The target was a DRBM domain-containing protein from Polyporales, and the sequence used may represent a single domain of it. The binding site was largely helical, with contributions from loops and a strand.

Target sequence: MTRYAVELNNYLQRQGQLHALHWGEEHIGPAGKKEWKVTCNINGEVKGVGISAQKGAAKDLAAKEAMANLGLTIG

Starting antibody Fv: VH: EVQLVQSGAEVKKPGSSVKVSCKASGGTFRYASVSWVRQAPGQGLEWMGAILLLIDSINYAQKFQGRVTITADESTSTAYMELSSLRSEDTAVYYCARLDFGPDMREYWGQGTLVTVSS VL: NFMLTQPHSVSESPGKTVTISCTRSSGSFEDGPVQWYQQRPGSAPTTVIYENSKRASGVPDRFSGSIDSSSNSASLTISGLKTEDEADYYCQSYDSSTSSVIFGGGTKLTVL

All structures, and all effects on binding, were computed rather than measured. Binder residues carry the prefix H: (heavy chain) or L: (light chain) and are numbered sequentially along each chain, while target residues have no prefix.

In the starting model, CDR-H2 lay against Gly16, Gln17 and His19 and reached a hydrophobic patch formed by Ile42, Leu70 and Leu72. CDR-H3 covered Tyr11 and, with the light chain, surrounded Arg14. Each mutant was made from and compared with the best design so far, termed the reference.

## Mutant 1: H:Tyr31Lys

Predicted affinity rose with H:Tyr31Lys in CDR-H1, and this mutant became the reference. Lysine retained the tyrosine's backbone hydrogen bond to Tyr11 and its contact with Gly71, and added a hydrogen bond to the Gly71 backbone. L:Asp31 lost its backbone bond to Gln13. A polar, non-aromatic side chain may suit this spot better than a ring, whether or not the added bond contributed.

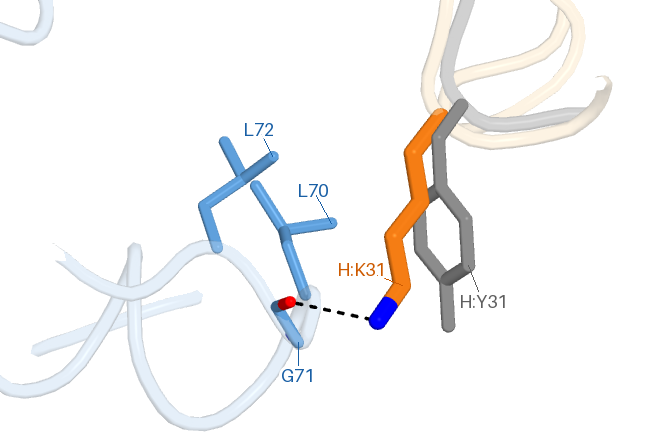
H:Tyr31Lys is shown with the old side chain in gray, the new one in orange, and target Leu70, Gly71 and Leu72 in blue. Dashes in these pictures mark polar contacts in a single prediction; some don't hold up in repeat predictions, and the text doesn't count them.

## Mutant 2: H:Ser33Gly

The modelled interface improved with H:Ser33Gly, also in CDR-H1, and the substitution was carried forward. Serine had rested against Gln15, whereas glycine formed a backbone hydrogen bond to it. Gln15 also gained contact with H:Leu52 and a backbone bond from H:Leu99, although H:Trp47 left Gly16. Removing the side chain probably let Gln15 settle closer to the heavy-chain loops.

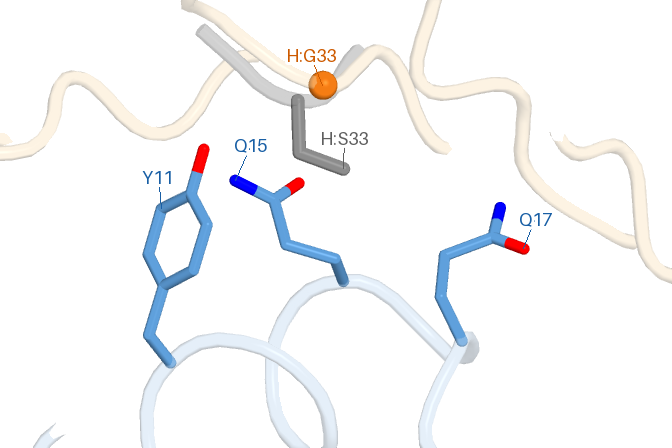
H:Ser33Gly is shown with target Tyr11, Gln15 and Gln17.

## Mutant 3: H:Glu107Gln

H:Glu107Gln in CDR-H3 was predicted to be tolerated, and the reference stayed as it was. Neutralizing the glutamate removed its salt bridge with Arg14 and left no persistent target contact. Among other shifts, H:Met105 and L:Tyr94 came to lie against Arg14. Either the salt bridge contributed little or this repacking compensated for it.

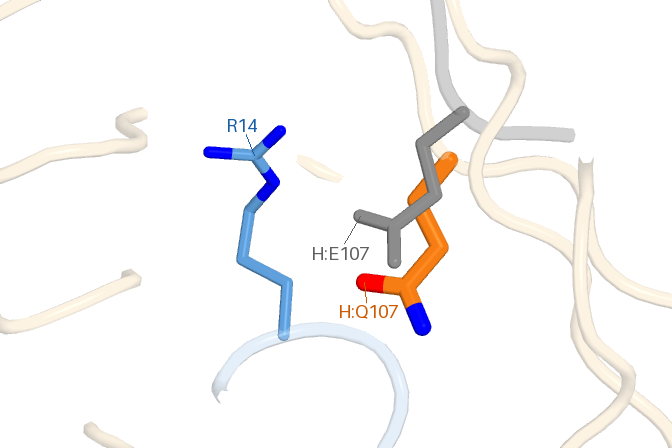
H:Glu107Gln is shown with target Arg14.

## Mutant 4: H:Asn59Ile

Computed binding went down with H:Asn59Ile in CDR-H2, which was not kept. Isoleucine preserved the contact with His19, but its hydrocarbon side chain could not reproduce the asparagine's hydrogen bond to the Gly16 backbone. That loss was a likely cause, although H:Leu52 also withdrew from Tyr11 and Gln15.

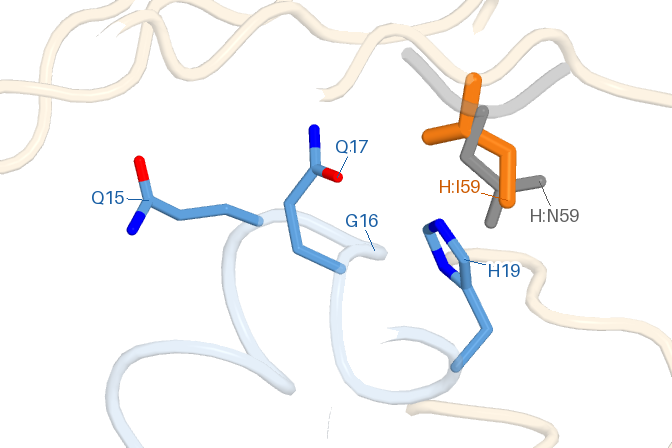
H:Asn59Ile is shown with target Gln15, Gly16, Gln17 and His19.

## Mutant 5: H:Lys31Asn

Predicted affinity was essentially unchanged by H:Lys31Asn, so lysine was retained. Asparagine kept the backbone hydrogen bond to Tyr11 but lacked the bond to Gly71. The earlier gain at this position therefore seemed to owe more to replacing tyrosine than to that particular hydrogen bond.

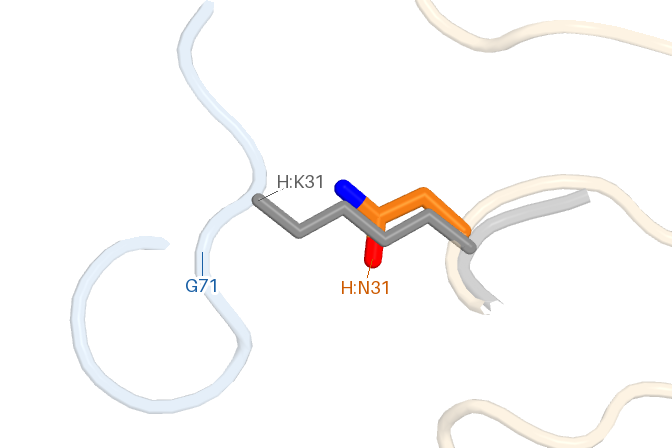
H:Lys31Asn is shown with target Gly71.

## Mutant 6: H:Ser57Tyr

With H:Ser57Tyr in CDR-H2, the modelled interface deteriorated, and serine stayed. Serine had hydrogen-bonded to Gln17 and His19, with a further backbone bond to Gln17. Tyrosine exchanged these for packing against Gln17, His19 and Ala20, and H:Asn59 lost contact with His19. Although both residues carry a hydroxyl, the ring probably placed it too far out to serve the same partners.

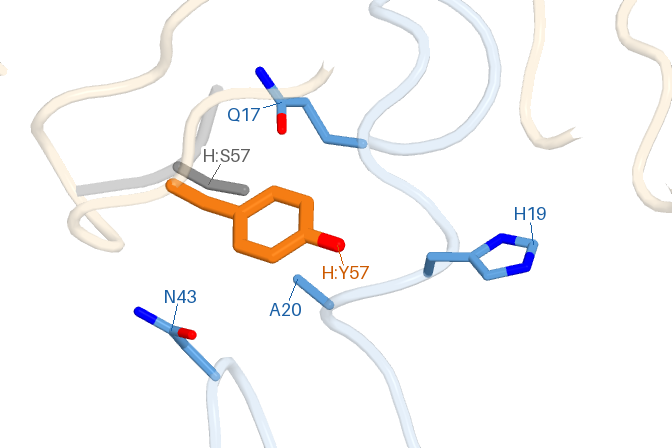
H:Ser57Tyr is shown with target Gln17, His19, Ala20 and Asn43.

## Mutant 7: L:Tyr50Arg

The framework substitution L:Tyr50Arg left computed binding about level and was not adopted. Arginine lay against Arg14 as tyrosine had, now bringing two positive charges together. Any repulsion was apparently small or offset, perhaps because arginine side chains are flexible and can stack on each other.

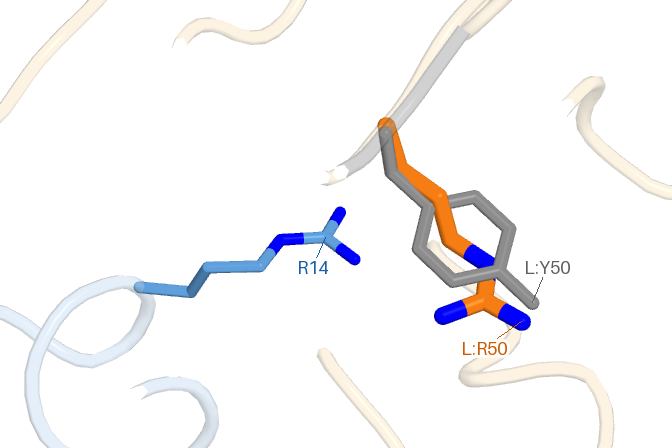
L:Tyr50Arg is shown with target Arg14.

## Mutant 8: H:Leu99Tyr

H:Leu99Tyr in CDR-H3 made no clear difference to predicted affinity, and leucine remained. Tyrosine kept the contacts with Arg14 and Gln15 and also reached Tyr11, but lost the backbone hydrogen bond to Gln15. Meanwhile H:Met105 left Tyr11 and L:Gln35 left Arg14, suggesting that the larger ring mostly took over packing that other residues had supplied.

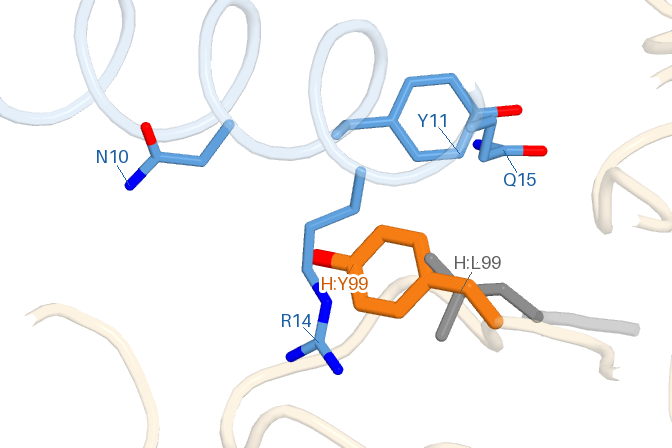
H:Leu99Tyr is shown with target Asn10, Tyr11, Arg14 and Gln15.

## Mutant 9: H:Asn59Asp

Predicted affinity fell with H:Asn59Asp, and the substitution was discarded. Aspartate still touched His19 but did not bond to the Gly16 backbone, and the backbone bonds from H:Ser57 to Gln17 and H:Leu99 to Gln15 disappeared. Aspartate resembles asparagine in shape but, like isoleucine, has no side-chain hydrogen-bond donor, which pointed to donation as the relevant property.

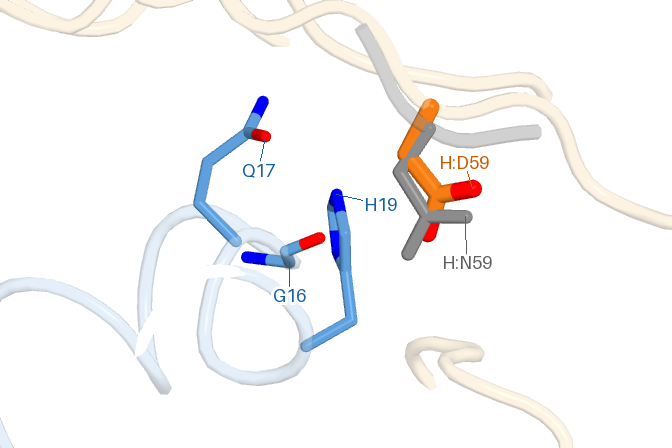
H:Asn59Asp is shown with target Gly16, Gln17 and His19.

## Mutant 10: H:Val34Phe

H:Val34Phe in CDR-H1 was predicted to be advantageous and joined H:Lys31 and H:Gly33 in the reference. Both valine and phenylalanine only grazed Gln15. The backbone bonds from H:Lys31 to Tyr11 and H:Gly33 to Gln15 were lost, as was the contact of H:Phe101 with Ile74. The contacts thus did not explain the gain, though altered packing within the heavy chain was one possibility.

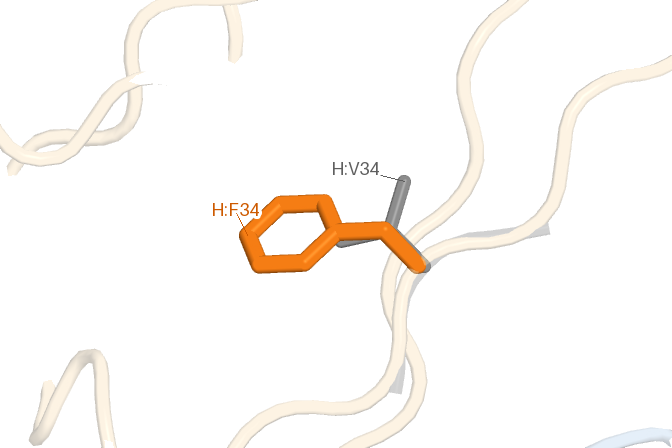
H:Val34Phe is shown with no target residue near enough to be drawn.

## Mutant 11: L:Ser99Asp

Computed binding held steady with L:Ser99Asp in CDR-L3, leaving the reference unchanged. Serine had scarcely reached His19, whereas aspartate packed against it. H:Phe101 regained Ile74, and L:Tyr50 lost Arg14. Neither the closer contact nor the negative charge brought an evident net benefit.

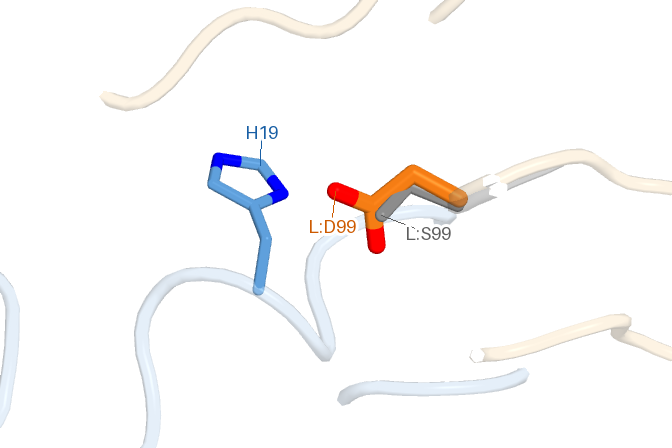
L:Ser99Asp is shown with target His19.

## Mutant 12: L:Ser99Thr

L:Ser99Thr was predicted to be tolerated but was not carried forward. With its extra methyl group, threonine turned serine's marginal approach to His19 into a contact, and H:Phe101 again reached Ile74. The similar results for serine, aspartate and threonine suggested a permissive position at the rim of the interface.

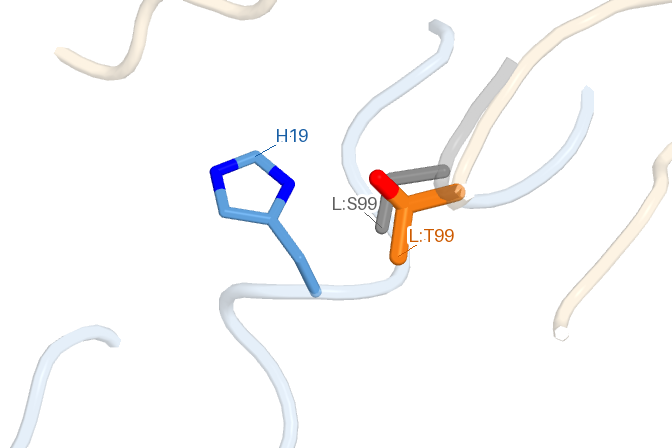
L:Ser99Thr is shown with target His19.

## Mutant 13: L:Gln35Trp

Predicted affinity was lower for L:Gln35Trp in CDR-L1, so glutamine was kept. Both side chains lay against Arg14, but with tryptophan, Arg14 lost its salt bridge to H:Glu107 and its contact with L:Tyr50, and L:Tyr94 left Gly16. Each of those Arg14 contacts had been lost in other mutants without penalty, so broader crowding by the indole was more plausible than either loss alone.

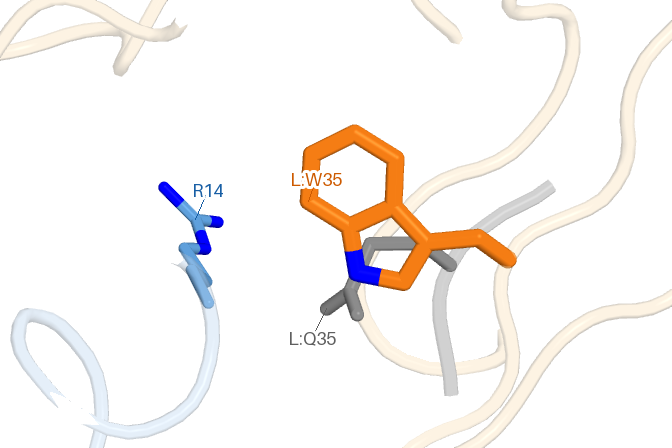
L:Gln35Trp is shown with target Arg14.

## Mutant 14: H:Ala50Pro

H:Ala50Pro in CDR-H2 was predicted to be damaging and was set aside. Alanine's backbone hydrogen bond to Gln17 gave way to packing against Gln15, Gly16 and Gln17. Proline has no amide hydrogen and restricts the backbone, and either property could have cost a bond that the added packing did not repay.

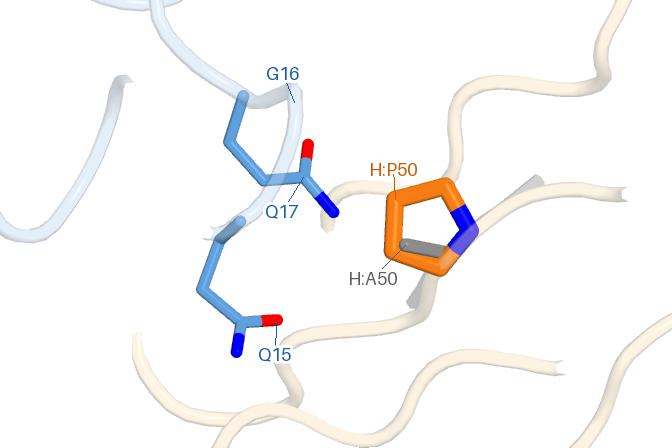
H:Ala50Pro is shown with target Gln15, Gly16 and Gln17.

## Mutant 15: H:Asn59Ser

With H:Asn59Ser, predicted affinity stayed near that of the reference, which was retained. Serine gave up the His19 contact but kept the hydrogen bond to the Gly16 backbone and added one to Gln17. The backbone bond from H:Leu99 to Gln15 was lost, as it had been with isoleucine and aspartate. The Gly16 bond therefore best distinguished asparagine and serine from those two residues, consistent with a need for a donor.

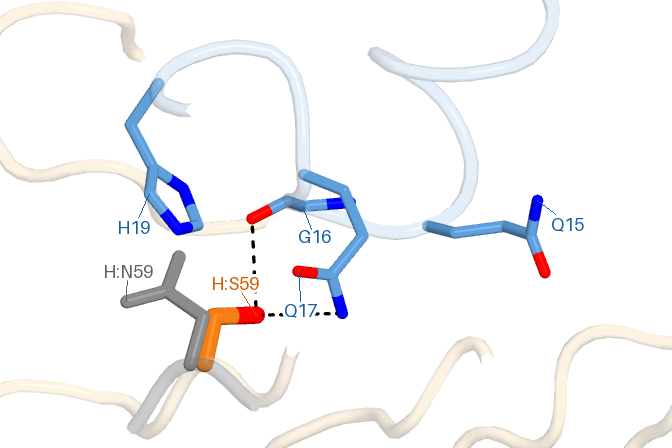
H:Asn59Ser is shown with target Gln15, Gly16, Gln17 and His19.

## Mutant 16: H:Ile55Ser

Computed binding went down sharply with H:Ile55Ser in CDR-H2, which was not kept. Isoleucine had packed against Ile42 and Leu70 and formed a backbone hydrogen bond to Asn43. The mutant could not be placed reliably on the target, so its contacts could not be assessed. A small polar side chain presumably left this hydrophobic patch without an anchor.

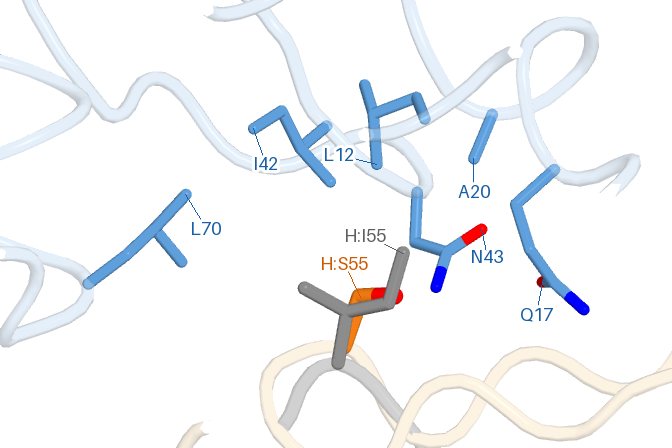
H:Ile55Ser is shown with target residues including Leu12, Ile42, Asn43 and Leu70.

## Mutant 17: H:Ile55Tyr

Predicted affinity was far lower with H:Ile55Tyr, and isoleucine remained. Tyrosine preserved the contacts with Ile42, Leu70 and Asn43 and added Leu12, while H:Leu52 lost Gln15. These changes did not account for so large a drop. Taken with the serine result, it suggested that the patch required a closely fitting nonpolar side chain, and that tyrosine was too long or too polar at its tip.

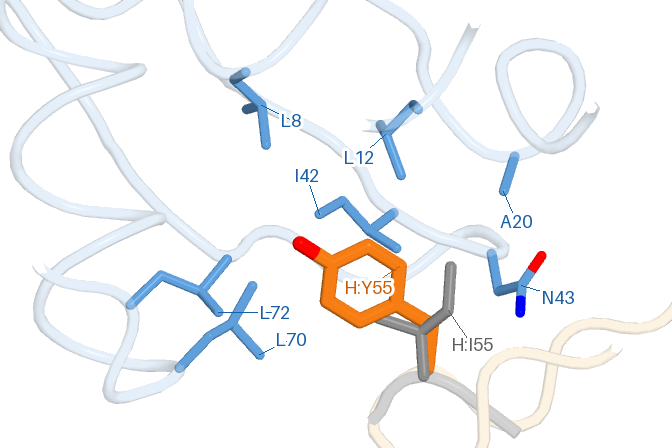
H:Ile55Tyr is shown with target residues including Leu12, Ile42, Asn43 and Leu70.

## Mutant 18: H:Gly33Tyr

The modelled interface deteriorated severely with H:Gly33Tyr, and glycine was retained. In the reference, glycine only brushed Gln15, and with tyrosine no dependable arrangement of the complex emerged. The order of glycine, then serine, then tyrosine suggested that this position served mainly to leave room for Gln15.

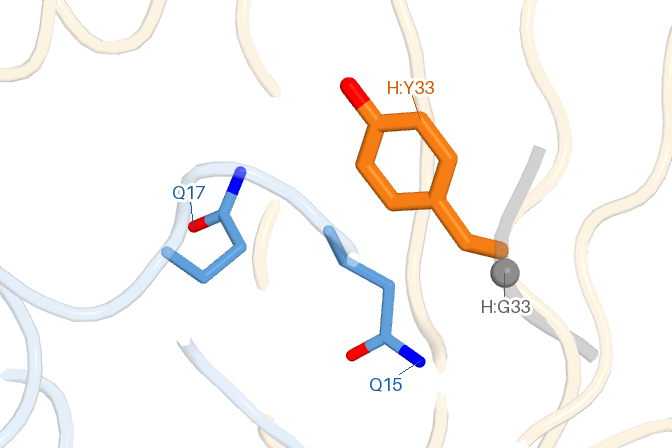
H:Gly33Tyr is shown with target Gln15 and Gln17.

## Best design and target preferences

The best design was mutant 10, which combined H:Tyr31Lys, H:Ser33Gly and H:Val34Phe. Its predicted affinity was far higher than that of the starting Fv, and its interface was modelled with confidence.

Final sequence: VH: EVQLVQSGAEVKKPGSSVKVSCKASGGTFRKAGFSWVRQAPGQGLEWMGAILLLIDSINYAQKFQGRVTITADESTSTAYMELSSLRSEDTAVYYCARLDFGPDMREYWGQGTLVTVSS VL: NFMLTQPHSVSESPGKTVTISCTRSSGSFEDGPVQWYQQRPGSAPTTVIYENSKRASGVPDRFSGSIDSSSNSASLTISGLKTEDEADYYCQSYDSSTSSVIFGGGTKLTVL

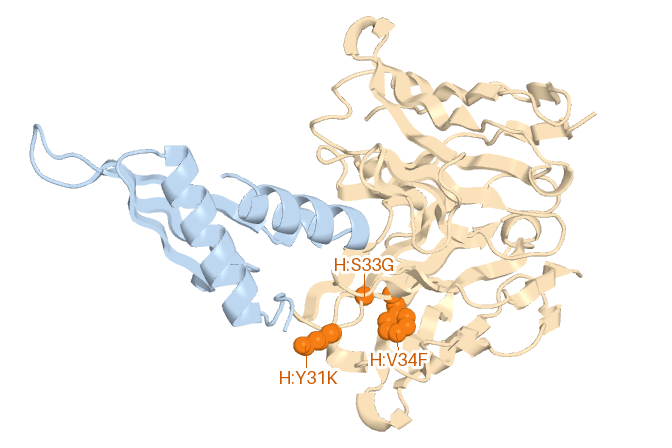
The final complex is shown with the target in pale blue, the binder in pale orange, and side chains that differ from the start as orange spheres.

The predictions favored a binder anchored through CDR-H2, with H:Ile55 against Ile42 and Leu70. Beside this hydrophobic anchor, they favored compact hydrogen-bonding partners for Gly16 and Gln17: the backbone of H:Ala50, the small hydroxyl side chain of H:Ser57, and a donor such as asparagine or serine at H:59. In CDR-H1 they preferred lysine or asparagine at H:31, glycine at H:33 and, for reasons the contacts did not reveal, phenylalanine at H:34. H:Leu52, H:Leu54, H:Phe101 and L:Tyr94 supplied further packing but were not varied.

The substitutions tried at H:99, H:107 and L:50 around Arg14, and at L:99 beside His19, were predicted to be tolerated. The models argued against serine or tyrosine at H:55, proline at H:50, a side chain without a donor at H:59, and bulky aromatic residues at H:33, H:57 or L:35.